# A helical minibinder for the endoribonuclease YbeY

Our target is YbeY from Coprothermobacter, a member of a family of endoribonucleases involved in ribosomal RNA maturation. The site spans a helix, neighbouring strands and their loops, and mixes hydrophobic side chains with acidic ones.

Here is the target: MIDVGKEVPVPRGAIKLTKNTLKFLLSKFGLENKDVSVYFCNERTIIDLNTQYRFNEEPTDVLSFTGEGDFLGEIIICVPVALRQAEESGVDWQVEFAMLIVHSFLHLLGYDDETEEGFAEMVEVQNKLLKELGYEESSIGRLIPNSR

And here is our starting binder, 69 residues long: YRYIKMLIPIILKRVKDGEYAEKIKKILEEIEEKMEKVYGSKGSTEEEKREVRREALKILREILIELSQ

The binder meets the site with its first and third helices. Every structure and every effect on binding that we discuss comes from a computational prediction, and none is measured. Each mutant makes one or more replacements in the binder, starting from the running best, and is compared with that design.

## The target's strands and the Asp70 loop

We begin with p.Arg61His. On the binder's third helix, Arg61 forms salt bridges with target Asp3 and Glu74, hydrogen-bonds to Ser37 and rests against Tyr39.

This replacement is predicted to be very helpful, and it becomes the running best. His61 keeps only the Tyr39 contact, while binder Met6 gains one with target Leu49. Perhaps a compact ring fits here better than a long charged chain, since salt bridges must repay the cost of shedding water.

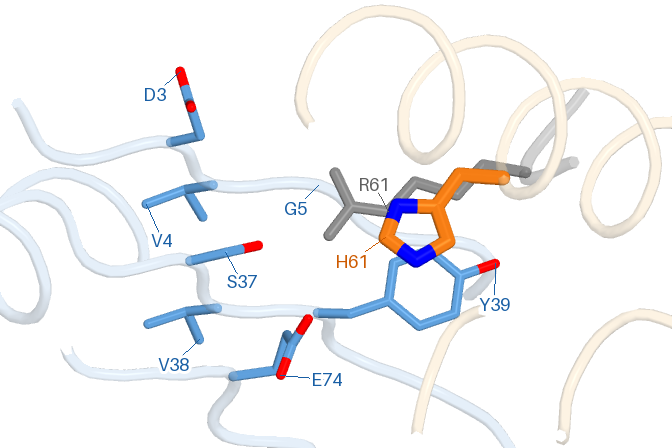
Here is p.Arg61His near target Asp3, Tyr39 and Glu74, with the old side chain gray, the new one orange and target residues blue. In every panel, a dashed line is a polar contact in that particular model; the description keeps to bonds found in a majority of the models.

Next comes p.Glu46His. Binder Glu46, early in the third helix, hydrogen-bonds to the backbone of target Asp70, although the two negative charges sit close together.

The mutant is predicted to be harmful. Histidine only grazes Asp70, so losing the hydrogen bond may outweigh any relief from repulsion.

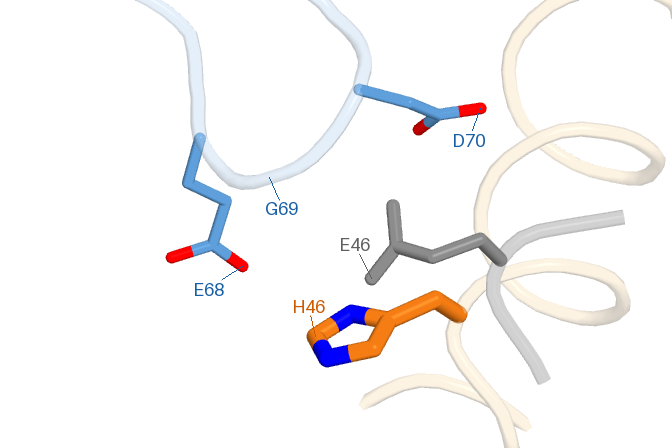
We see p.Glu46His beside target Glu68, Gly69 and Asp70.

## The target's helix and nearby Tyr39

Now consider p.Arg14Gln, on the first helix. Binder Arg14 makes a salt bridge with target Asp48 and a hydrogen bond to Thr45, while lying against the similarly charged Arg44.

The prediction is that this is harmful. Glutamine retains only the Arg44 contact, which suggests that arginine's polar bonds are worth its positive neighbour.

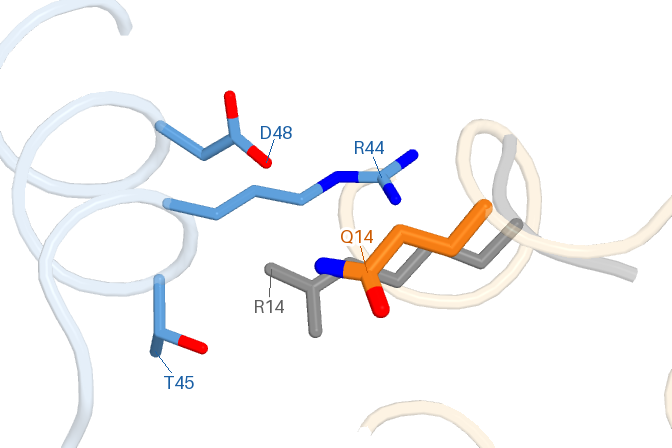
Target Arg44, Thr45 and Asp48 are drawn with p.Arg14Gln.

With p.Leu64Phe, we enlarge a third-helix leucine that leans on target Tyr39.

This is predicted to be harmful. Phenylalanine meets target Thr45 instead, possibly because the larger ring cannot settle where leucine does.

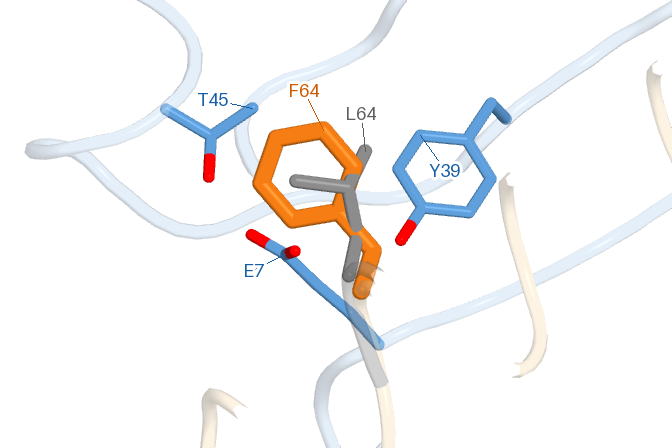
This view shows p.Leu64Phe with target Glu7, Tyr39 and Thr45.

What about p.Leu7Val + p.His61Arg? Binder Leu7, on the first helix, just brushes target Leu49, and His61 sits against target Tyr39.

The pair is predicted to be very harmful. Val7 still brushes Leu49, and Arg61 bonds to target Ser37, Glu74 and the Val38 backbone. But binder Met6 loses target Leu49, and binder Arg54 loses a salt bridge to target Asp3. Our first mutant makes arginine the likelier cause, though valine may contribute.

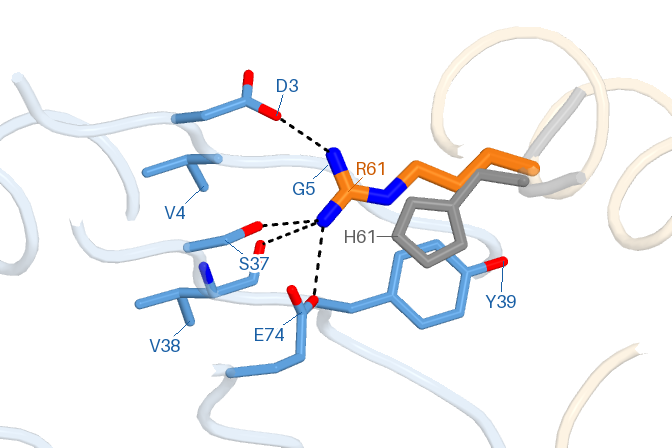
Here p.His61Arg appears among target Ser37, Val38, Tyr39 and Glu74.

## Asp35 and the surface facing the first helix

In p.Arg14Met + p.Arg50His, we change two salt-bridging arginines. Binder Arg14 pairs with target Asp48, and Arg50, on the third helix, with target Asp35.

Together they are predicted to be very harmful. The binder can no longer be placed reliably, so we cannot describe new contacts. Removing two partners for the target's acids is a plausible cause.

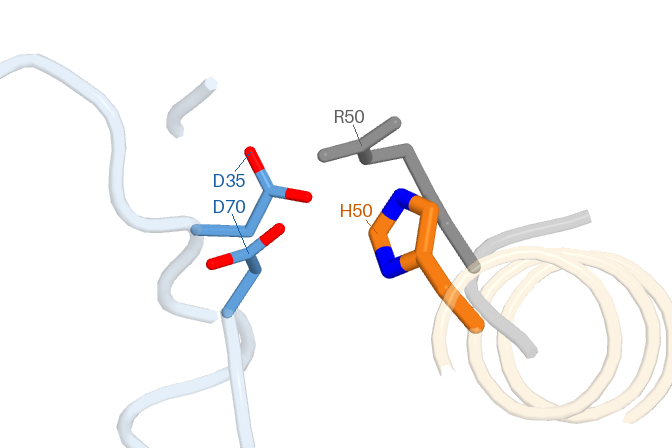
We see p.Arg50His near target Asp35 and Asp70.

Take p.Arg2Trp + p.Tyr3Leu, at the start of the first helix. Binder Arg2 lies against target Tyr53, while Tyr3 nestles among target Leu49, Phe65, Glu74 and Ile76.

The predicted effect is strongly harmful. Trp2 finds no lasting partner, Leu3 reaches only Phe65 and Glu74, and binder Met6 loses target Leu49 and Gln52. The hydrophobic patch seems less well covered, though we cannot divide the blame.

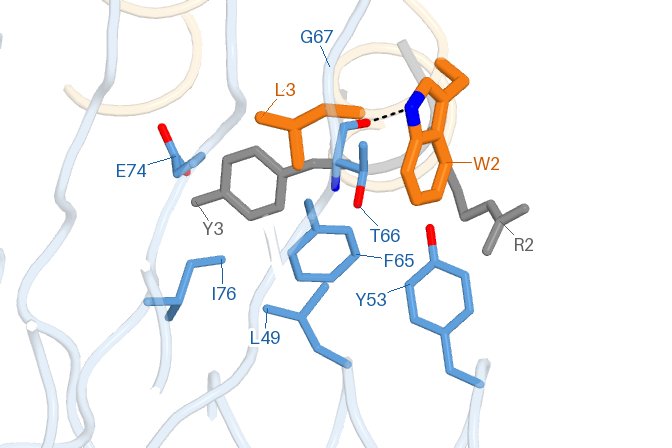
Target Leu49, Tyr53, Phe65 and Ile76 accompany p.Arg2Trp + p.Tyr3Leu.

Further along that helix is p.Pro9Asn + p.Arg14Asn. Binder Pro9 skims target Gln52, and Arg14 engages target Arg44, Thr45 and Asp48.

This combination is predicted to be harmful. Asn9 still skims Gln52, while Asn14 offers Asp48 a hydrogen bond in place of a salt bridge. Binder Tyr3 gains a hydrogen bond to target Glu74 but leaves Leu49 and Ile76. The new polar contacts apparently fail to make up for lost charge and packing.

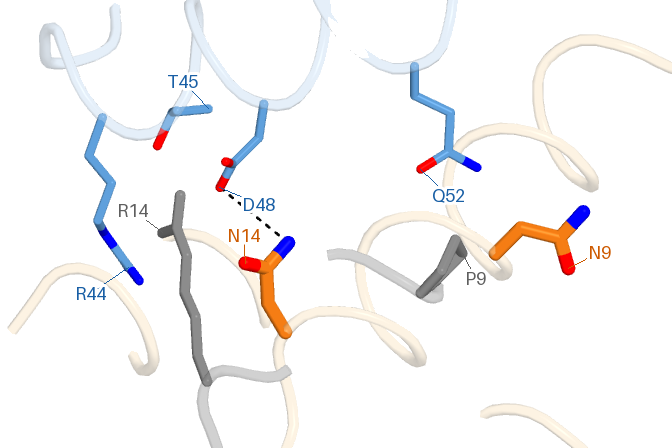
This is p.Pro9Asn + p.Arg14Asn beside target Arg44, Asp48 and Gln52.

## Around Glu68, Asp70 and Glu74

We turn to p.Tyr1Leu + p.Leu57Thr. Tyr1, at the binder's tip, has no consistent partner, and Leu57, on its third helix, lightly touches target Ser37 and Glu74.

The mutant is predicted to be helpful, so both replacements join His61 in the running best. Leu1 grazes target Glu68, and Thr57 makes no lasting contact with the target. These contacts do not explain the gain.

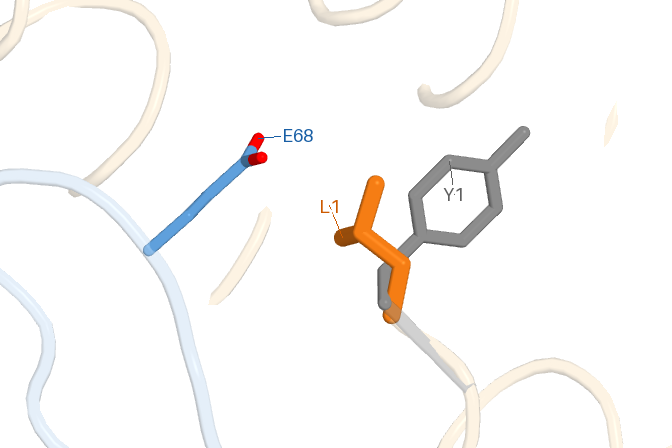
Here p.Tyr1Leu is shown with target Glu68.

The replacement p.Glu46Asp keeps the charge but shortens the binder side chain that hydrogen-bonds to the backbone of target Asp70.

It is predicted to be harmful. Asp46 has no stable hold on the target, probably for lack of reach. As with histidine, the hydrogen bond disappears.

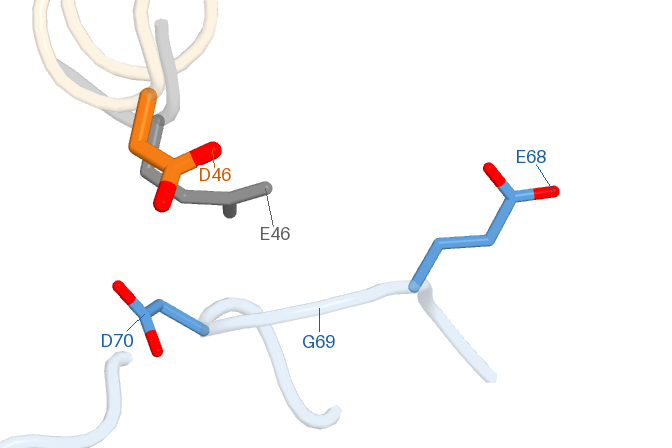
Target Glu68, Gly69 and Asp70 are drawn beside p.Glu46Asp.

Now we try p.Tyr3His + p.Leu7Met. Binder Tyr3 covers target Leu49, Phe65, Glu74 and Ile76, with Leu7 at the fringe of Leu49.

Here the predicted result is harmful. His3 keeps Phe65 and Glu74 but trades Leu49 and Ile76 for target Phe71. Met7 makes only glancing contacts, and binder Met6 loses Leu49. Thinner packing around Leu49 may be the cost.

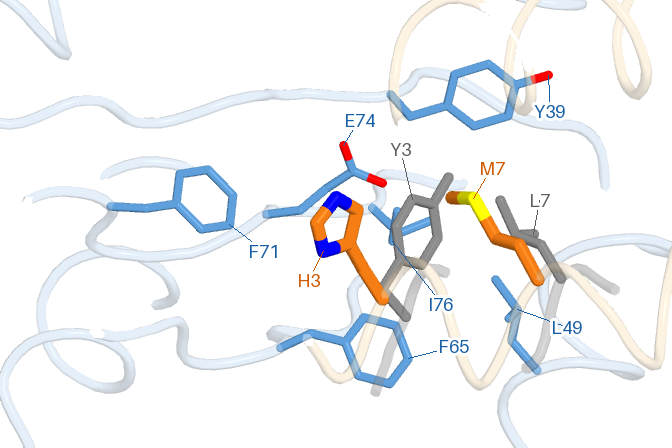
We see p.Tyr3His + p.Leu7Met among target Leu49, Phe65, Phe71 and Glu74.

## The aspartates of the helix and strands

With p.Lys13Gln, we neutralize a first-helix lysine that forms a salt bridge with target Asp48.

This is predicted to be harmless, with about the same standing, and the running best stays. Gln13 has no regular partner. The lysine may be dispensable because binder Arg14 also pairs with Asp48.

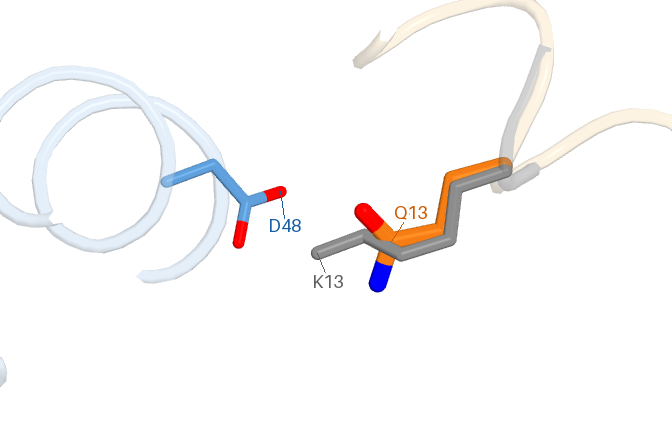
This view shows p.Lys13Gln and target Asp48.

On the third helix, consider p.Arg53Val + p.Leu64Ala. Binder Arg53 pairs with target Asp35 and lies along Phe71, while Leu64 contacts target Tyr39.

The pair is predicted to be severely harmful, and no trustworthy arrangement of the complex emerges. The short side chains presumably give up both charge pairing and packing, but their separate effects are unknown.

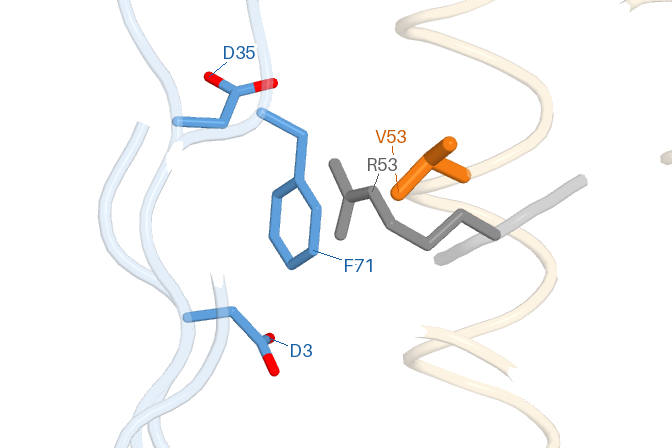
Here p.Arg53Val appears with target Asp3, Asp35 and Phe71.

Next is p.Arg54Trp + p.His61Phe. On the same helix, Arg54 touches target Met1 and forms a salt bridge with Asp3, and binder His61 meets target Tyr39.

This mutant is predicted to be very harmful, again leaving the binder's placement uncertain. The lost charge could be responsible, as could bulky hydrophobic rings beside polar strand residues.

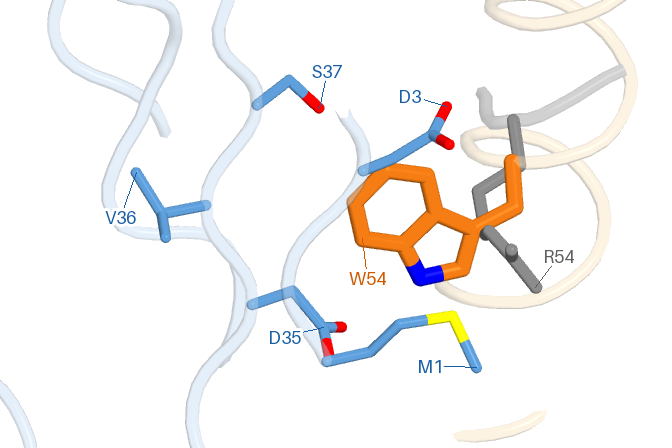
Target Met1, Asp3 and Asp35 are shown around p.Arg54Trp.

What happens with p.Arg14Lys + p.Leu64Phe? Binder Arg14 contacts target Arg44, Thr45 and Asp48, and Leu64 rests on target Tyr39.

The predicted outcome is very harmful. Lys14 keeps the Asp48 salt bridge and the nearby positive charge of Arg44, but loses the Thr45 hydrogen bond. Phe64 again shifts to Thr45, and binder Lys13 loses its salt bridge. Phenylalanine alone is less damaging in an earlier background, which hints that position 14 needs more than charge.

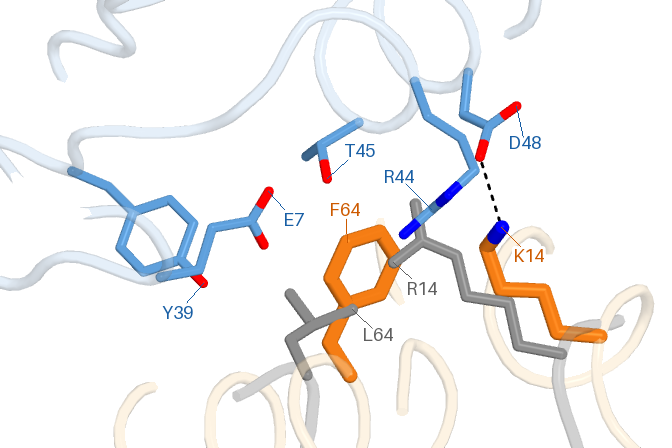
We see p.Arg14Lys + p.Leu64Phe with target Tyr39, Arg44, Thr45 and Asp48.

## The patch around Leu49

In p.Tyr3His + p.Met6Ala, both side chains shrink. Binder Tyr3 contacts target Leu49, Phe65, Glu74 and Ile76, while Met6, a turn away, contacts target Leu49, Gln52, Tyr53 and Phe65.

The combination is predicted to be harmless, roughly level with the running best, which we keep. His3 meets target Phe65, Phe71 and Glu74, and Ala6 retains Tyr53 and Phe65. Binder Leu7 now settles against Leu49, perhaps compensating in a way that Met7 does not in the earlier His3 mutant.

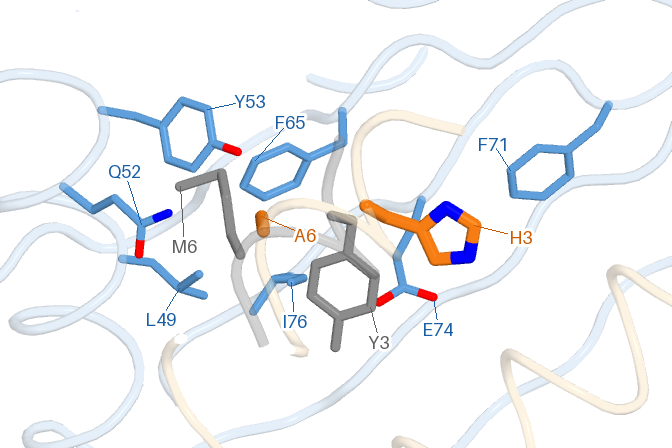
This is p.Tyr3His + p.Met6Ala near target Leu49, Tyr53, Phe65 and Phe71.

With p.Ile10Val, we trim one carbon from a first-helix residue lying against target Asp48 and Leu49.

The change is predicted to be harmless but brings no clear gain, so it is not carried forward. Valine keeps both contacts, which probably suffices even though binder Met6 loses Leu49.

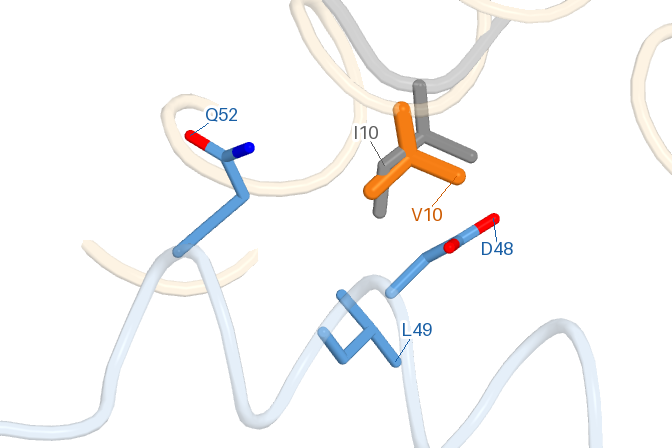
Target Asp48, Leu49 and Gln52 are drawn with p.Ile10Val.

## From the Glu7 edge to Phe71

Now take p.Gly43Asn + p.Ile65Ala. Gly43 sits in a binder loop with no regular target contact, and Ile65, late in the third helix, touches target Lys6 and Glu7.

This is predicted to be helpful, and both replacements enter the running best. Asn43 still has no target partner, and Ala65 keeps Glu7. Binder Ser68 gains a hydrogen bond to Glu7, while binder Glu46 loses its bond to target Asp70. Alanine may let the helix end approach more closely, although the loop change could also matter.

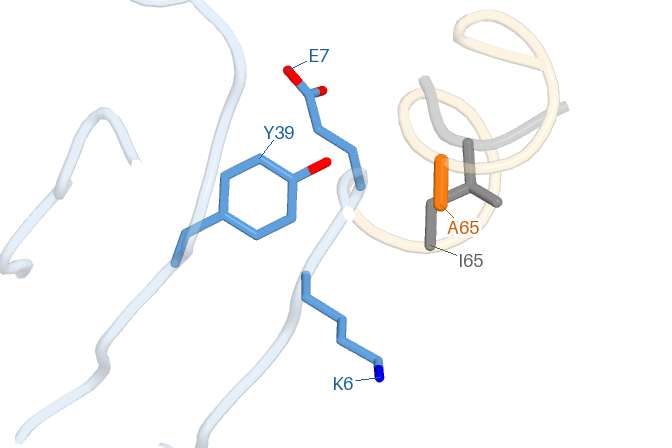
Here p.Ile65Ala appears beside target Lys6, Glu7 and Tyr39.

Consider p.Leu7Phe + p.Arg53Pro. Binder Leu7 grazes target Leu49, while Arg53 pairs with target Asp35 and touches Phe71.

The mutant is predicted to be very harmful. Phe7 reaches target Leu49 and Glu74, but binder Tyr3 loses Leu49 and Ile76, and binder Arg2 loses target Tyr53. Pro53 keeps Phe71 without the salt bridge. Phenylalanine may crowd its neighbours, and proline may distort the third helix.

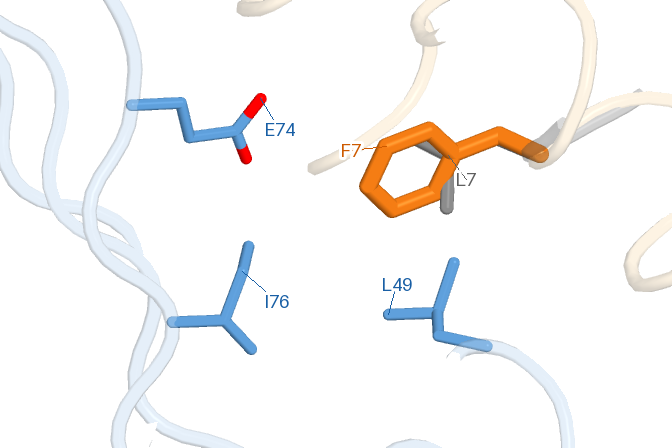
We see p.Leu7Phe with target Leu49, Glu74 and Ile76.

## The whole interface

The overall best carries p.Tyr1Leu + p.Gly43Asn + p.Leu57Thr + p.Arg61His + p.Ile65Ala. It is predicted to be far better than the start, with a confidently modelled interface.

Its sequence is: LRYIKMLIPIILKRVKDGEYAEKIKKILEEIEEKMEKVYGSKNSTEEEKREVRREATKILHEILAELSQ

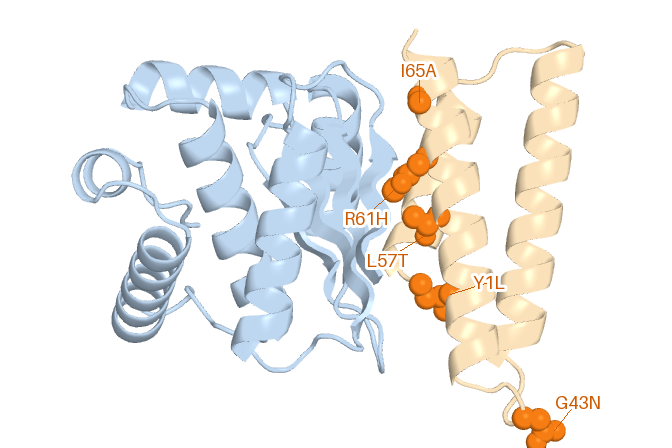
The whole complex shows the target in pale blue and the binder in pale orange, with side chains that differ from the start as orange spheres.

So what does this target want? Along the first helix, the predictions favor covering target Leu49, Tyr53 and Phe65, here with binder Arg2, Tyr3, Met6 and Ile10. Valine at 10 is tolerated, as is histidine at 3 together with alanine at 6. They favor arginine at 14, where it reaches both target Asp48 and Thr45, while the charge at 13 appears optional.

Along the third helix, they favor keeping arginines 50, 53 and 54 opposite target Asp35 and Asp3, although each is tested only alongside another replacement. They prefer glutamate at 46 to histidine or aspartate, and histidine at 61 and leucine at 64 against target Tyr39. Alanine at 65 does well when paired with asparagine at 43.

The predictions argue against stripping away those arginines, putting phenylalanine at 64, or restoring arginine at 61, where extra polar contacts come with a much poorer predicted result.